# Binder mutations against a PTS EIIB type-2 domain-containing protein

The target was a bacterial PTS EIIB type-2 domain-containing protein.

Target sequence: MKKLSIISVCGSGTVTSSMIANKVKDLLEDNGYSASTVEVNPAGVDALLSSGTYDIIVHTSPLLADYDLPTINSVGFLTGMGEEEFIEKLLSTAKEIAGE

Starting minibinder sequence: SLFRIFRRAGDAGNPIYFNPGEGLGFYRMLRRFIREHRLDEEALERRVEEALEEYEEAMRRARSREERWRLAEEFILAVARRARELAQ

Modelled complex:
């Protein structure tokens, strides 16, 4: 079973970030991955990357830097507009990371 | 027009959220949603006007980058909600 560690970045409080993180985790688990998520505001991303290893950033806010791992715009999950595009990109990214 | 709404939101404090050509792409997502559901843009503009005014006022009082990002996300959610309501 392939494990994926996700950073969820959002500008609002933890409620919105938690919703996106939970939806992403559920989607990945429904597709055969073991997923863990952590929520952070944009300023906190560097600290997370310094202290751990992560596979994907999903975000609803601007990012403060160009990071070396895949980043996926999750505004479609936030707004309910364009969810299919986000799902497709997330799953294709997960497949690429898993080497499939 | 909705372009004017997004220009006002960007001018108030978060241009990258509301940049029609770049940023987070919400303007493009909304335009596609409107086209797909054949929504009345003037009706949507009227329904979001109060939220825009509240957002502009809150943004003038915001004291941190984090507060400004929170306010921008809340406004995006308010616009999306009104658009989905019109589509029903």
């Amino acid at each position: 079973m392939k494990k994926l560690s996700i950073i969820s970045v959002c500008g609002s409080g933890t409620v919105t970030s938690s919703m996106i993180a939970n939806k992403v985790k559920d989607l990945l688990e429904d597709n055969g991955y073991s997923a863990s998520t952590v929520e952070v505001n944009p300023a906190g991303v560097d600290a997370l990357l310094s202290s751990g290893t992560y596979d994907i950033i999903v975000h609803t806010s601007p990012l403060l830097a160009d990071y070396d791992l895949p980043t996926i715009n999750s505004v479609g999950f936030l707004t309910g507009m364009g969810e299919e595009e986000f799902i497709e990109k997330l799953l294709s990214t997960a497949k690429e990371i898993a080497g499939e | 027009s909705l372009f004017r709404i997004f220009r006002r939101a960007g001018d108030a404090g978060n241009p990258i959220y509301f940049n029609p050509g770049e940023g987070l792409g919400f303007y493009r997502m909304l335009r596609r949603f409107i086209r797909e559901h054949r929504l009345d843009e003037e009706a949507l503009e009227r329904r979001v006007e109060e939220a825009l005014e509240e957002y502009e006022e809150a943004m003038r009082r915001a004291r941190s980058r984090e507060e400004r990002w929170r306010l921008a996300e809340e406004f995006i959610l308010a616009v999306a909600r009104r658009a989905r309501e019109l589509a029903q």

All structures described here, and all gains, losses and neutral effects, were computed rather than measured.

## 1. W to N at position 69

The variant with W to N at position 69 was predicted to bind about as well as the starting design, which remained the reference. In binder helix 4, W69 had rested against target G11, P42 and L64, whereas asparagine reached only G11. Binder Y17 and E73 gained hydrogen bonds to target S61, possibly offsetting the lost packing.

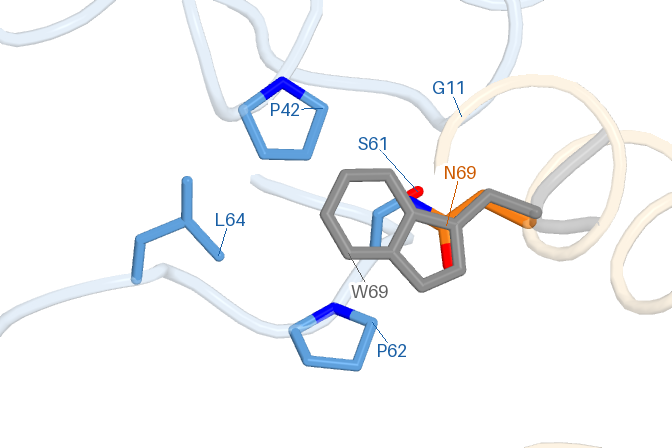
W to N at position 69, with the old side chain gray, the new one orange, and target G11, P42, S61, P62 and L64 blue. Dashes in these pictures mark polar contacts in a single prediction; a bond that most other predictions lack is treated as absent in the text.

## 2. L to A at position 30

Changing L to A at position 30 seemed to do nothing to predicted binding, and the mutation was not kept. This helix 2 leucine had packed against target M81, which alanine only grazed. That contact appeared dispensable, although a new salt bridge between binder R28 and target E85 may have compensated.

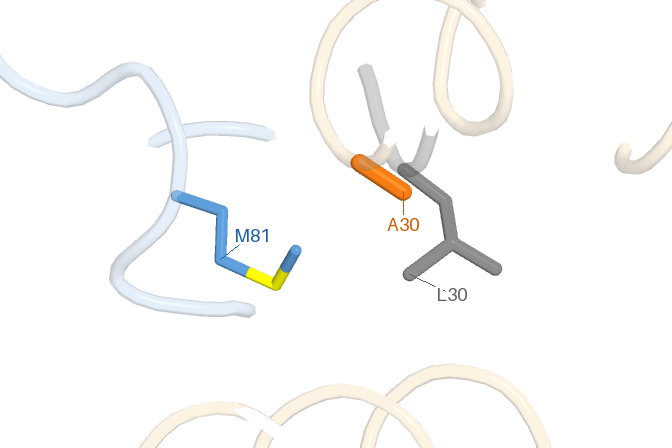
L to A at position 30, beside target M81.

## 3. A to K at position 78

With A to K at position 78, modelled binding stayed level and the reference was unchanged. Neither residue at this helix 4 site made a persistent target contact, which probably explained why a long, charged side chain was tolerated.

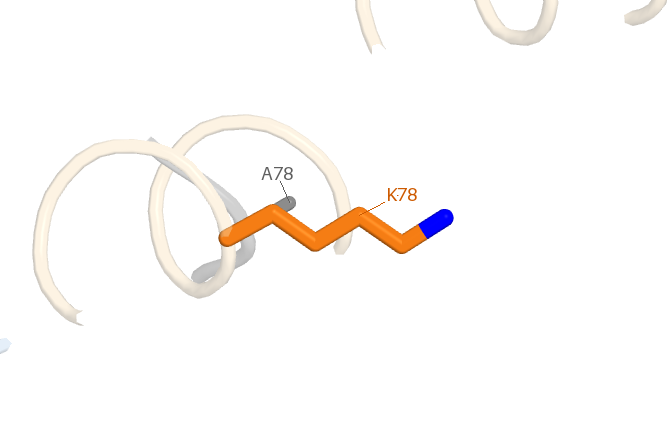
A to K at position 78, with no target residue near enough to be drawn.

## 4. F to L at position 33

Taken on its own, F to L at position 33 strongly disfavored predicted binding and was discarded. F33, in binder helix 2, had lain against target M81. Aromatic rings pack well with methionine, and leucine may have been a poor substitute, but the variant could not be placed reliably on the target, so its contacts were unknown.

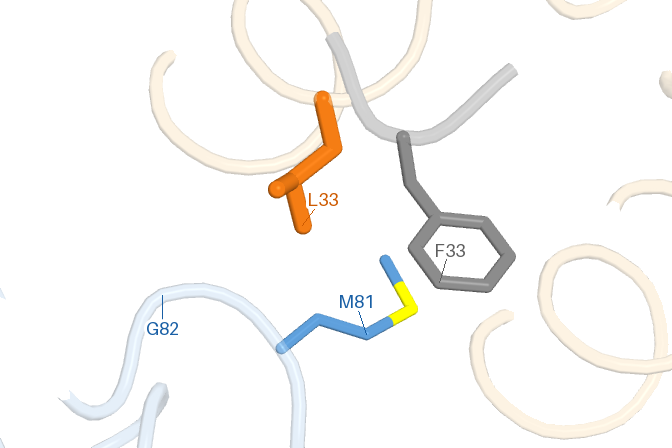
F to L at position 33, with target M81 and G82.

## 5. W to Y at position 69

The design carrying W to Y at position 69 was expected to associate about as readily as the reference, which it did not replace. Tyrosine retained the contacts with target G11 and P42 but lost L64. As with asparagine, reaching L64 seemed unnecessary in this background.

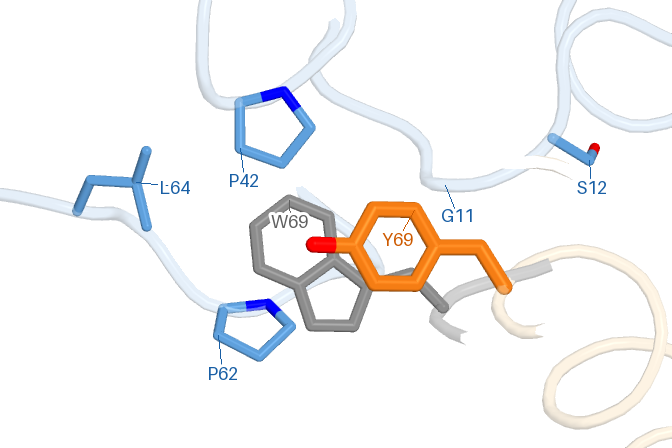
W to Y at position 69, among target G11, S12, P42, P62 and L64.

## 6. E to Q at position 73

The variant with E to Q at position 73 was predicted to bind worse and was set aside. From binder helix 4, E73 had hydrogen-bonded to the backbone of target G11 and S12 and to the side chains of S12 and T60. Glutamine touched target L78 but kept only the T60 bond. A carboxylate accepts hydrogen bonds through both oxygens, so it probably suited this cluster of donors better than an amide did.

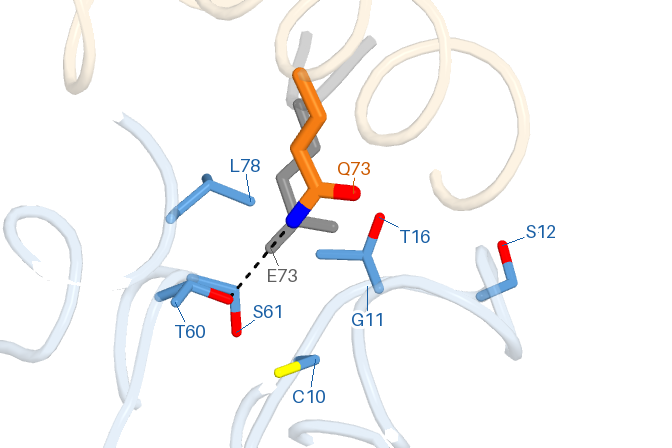
E to Q at position 73, with target residues including C10, G11, S12, T60 and L78.

## 7. Y to L at position 17

Replacing Y with L at position 17 had no apparent effect on computed binding, and tyrosine was retained. This binder loop residue had packed against target S61 and P62, while leucine made no lasting contact. Binder N14 and P15 met P62 instead, suggesting that the loop could cover the proline in more than one way.

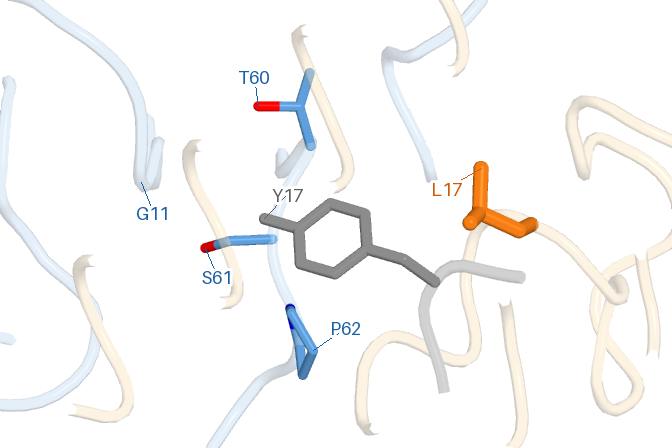
Y to L at position 17, near target G11, T60, S61 and P62.

## 8. F to R at position 26

With F to R at position 26, predicted binding dropped sharply, and the reference stood. F26, in binder helix 2, had contacted target T79; the arginine variant gave no trustworthy bound arrangement. The cost of burying a charge against a largely nonpolar surface was a plausible, unconfirmed cause.

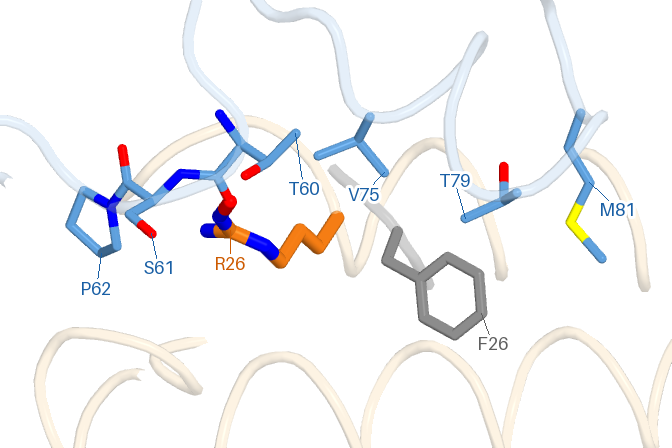
F to R at position 26, with target residues including V75, T79 and M81.

## 9. F to I at position 33

By itself, F to I at position 33 appeared to disfavor modelled binding and was not adopted. The complex was too uncertain to show what became of the contact with target M81. Since isoleucine and leucine both fell short, hydrophobicity alone seemed insufficient here, and the ring's size or flat shape probably mattered.

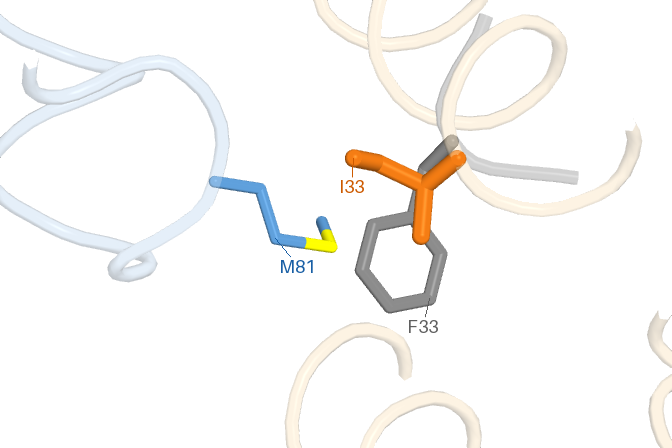
F to I at position 33, beside target M81.

## 10. M to L at position 29

The design carrying M to L at position 29 was expected to associate more readily and became the reference. In binder helix 2, methionine had contacted target V75 and G76, whereas leucine lay against V75 and M81. Its branched, less flexible side chain may have fitted this hydrophobic patch better.

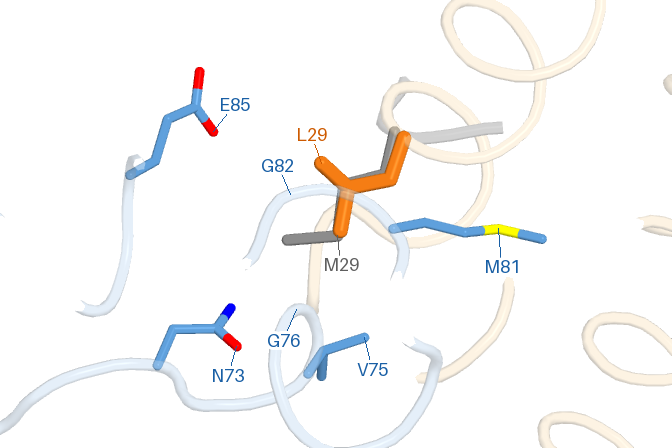
M to L at position 29, with target residues including V75, G76 and M81.

## 11. R to H at position 32

The variant with R to H at position 32 was predicted to bind about as well as the new reference and was not carried forward. Histidine lost the salt bridge from binder helix 2 to target E85 and formed no stable replacement. The ion pair apparently contributed little, as is common when water competes for the charges.

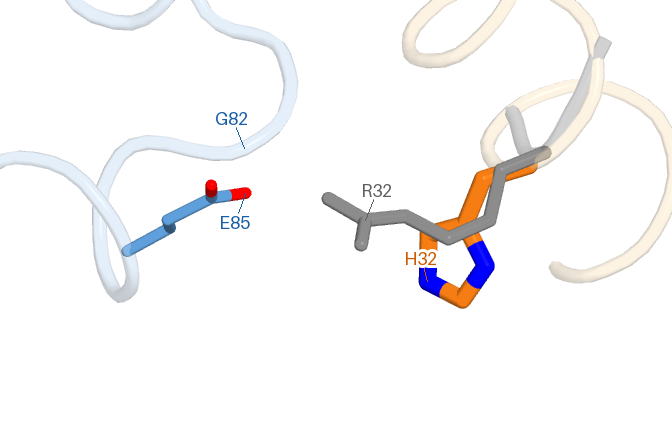
R to H at position 32, near target G82 and E85.

## 12. W to F at position 69

Changing W to F at position 69 seemed to hurt predicted binding, so tryptophan stayed. In the current reference it spanned target G11, N41, P42, A43 and L64, while phenylalanine contacted P42, P62 and L64. Smaller size alone was an incomplete explanation, because asparagine and tyrosine had been tolerated. Both share with tryptophan a polar group that phenylalanine lacks, although both were assessed before binder position 29 changed.

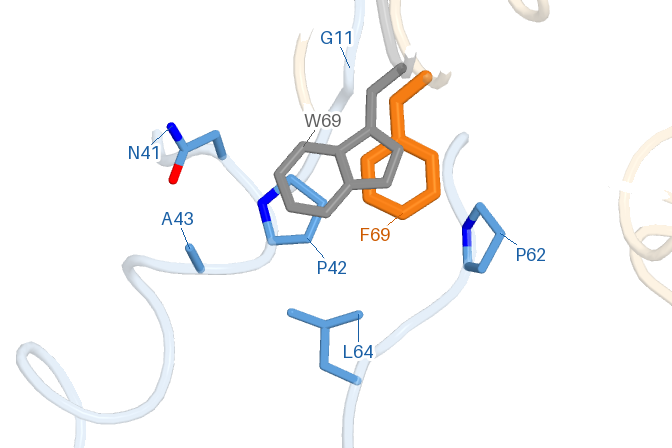
W to F at position 69, among target G11, N41, P42, A43, P62 and L64.

## 13. W to V at position 69

Computed binding dropped with W to V at position 69, leaving the reference in place. Of the target residues that tryptophan had covered, valine reached only G11. Asparagine had been equally limited without penalty, so polarity or the changed background may have mattered; the contacts did not settle which.

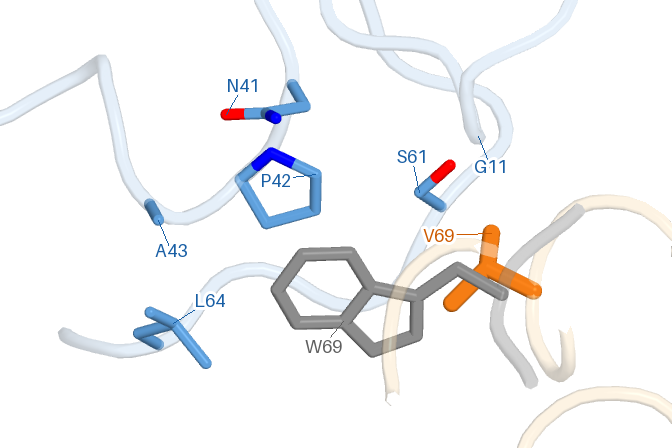
W to V at position 69, among target G11, N41, P42, A43, S61 and L64.

## 14. E to Y at position 66

In isolation, E to Y at position 66 appeared to disfavor predicted binding and was rejected. The helix 4 glutamate had only skimmed target G11, N41 and A43. Tyrosine settled against target P42, while binder W69 lost target G11 and N41 and gained P62. The added ring may have pushed the tryptophan out of a more favorable position.

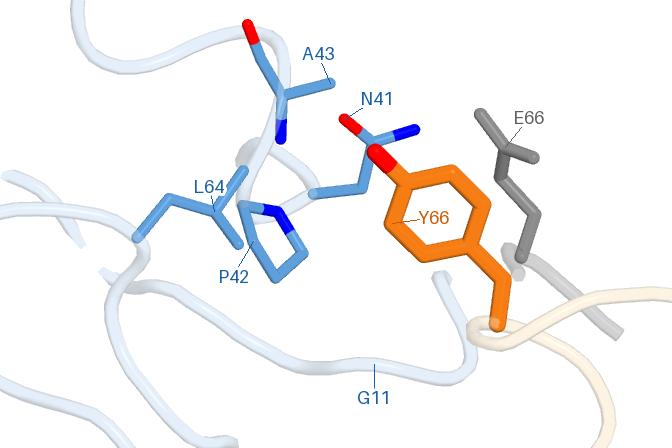
E to Y at position 66, near target G11, N41, P42, A43 and L64.

## 15. I to A at position 16

The design with I to A at position 16 was expected to associate more readily than the reference and replaced it, retaining binder L29. Both isoleucine and alanine contacted target P62 from the binder loop, and no new contact explained the gain. A smaller side chain may have let the loop sit with less strain.

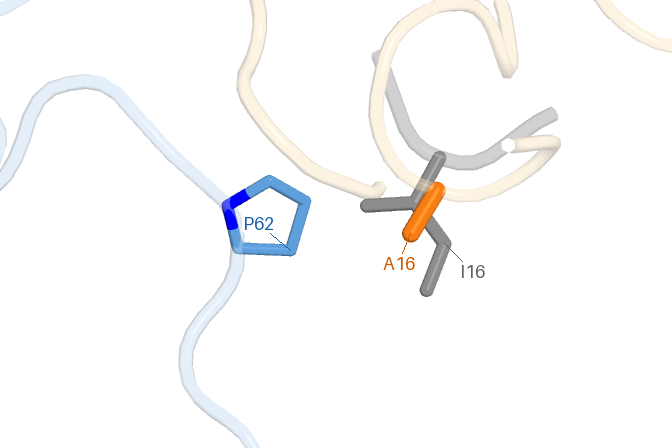
I to A at position 16, beside target P62.

## 16. L to S at position 24

The variant with L to S at position 24 was predicted to bind better, and the mutation was kept. Serine preserved this binder loop residue's backbone hydrogen bond to target N73 but gave up packing against T60, S61 and V75. Meanwhile, binder E73 gained packing against target G11, and binder A80 against target M81. Removing bulk from the loop may have allowed helix 4 to seat more closely.

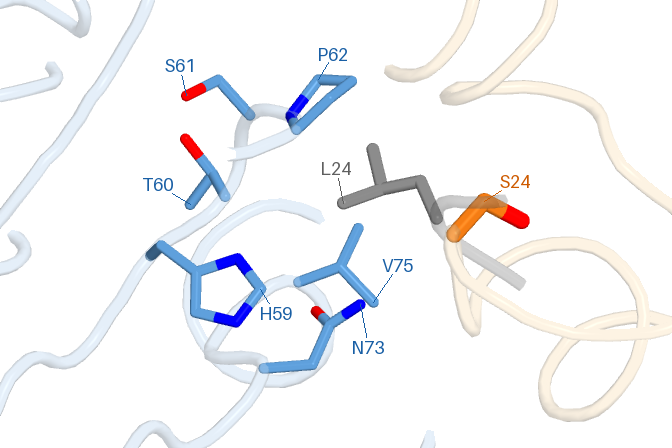
L to S at position 24, with target residues including T60, S61, N73 and V75.

## Final design and target preferences

The best design combined M to L at position 29, I to A at position 16 and L to S at position 24. It was predicted to bind far better than the starting design, with a confidently modelled interface.

Final sequence: SLFRIFRRAGDAGNPAYFNPGEGSGFYRLLRRFIREHRLDEEALERRVEEALEEYEEAMRRARSREERWRLAEEFILAVARRARELAQ

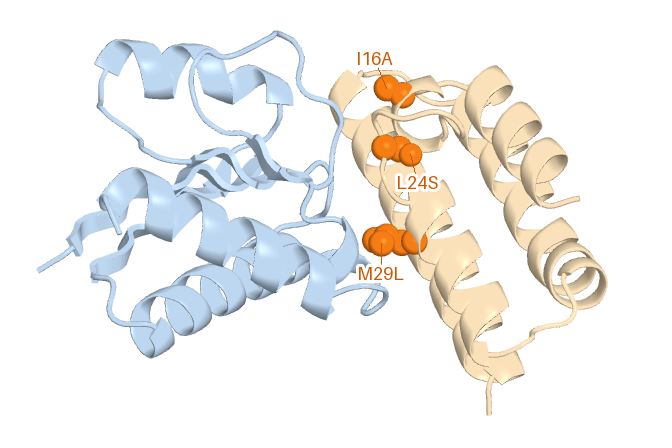
The whole final complex, with the target pale blue, the binder pale orange and side chains that differ from the start as orange spheres.

The predictions favored a binder carboxylate at position 73, hydrogen-bonded to target G11, S12 and T60, and phenylalanines at positions 26 and 33, against target T79 and M81 respectively. Leucine was preferred to methionine at binder position 29, beside target V75. At position 69, tryptophan covered the target surface around G11 and P42, and no replacement improved on it. Binder L77, A80 and R84 also engaged the target stretch from L78 to M81 but were never varied.

In the binder loop, the predictions favored small residues: alanine at 16, against target P62, and serine at 24, with its backbone bond to target N73. They argued against an amide at binder position 73, arginine at 26, branched aliphatic residues at 33, tyrosine at 66 and, at least alongside L29, phenylalanine or valine at 69.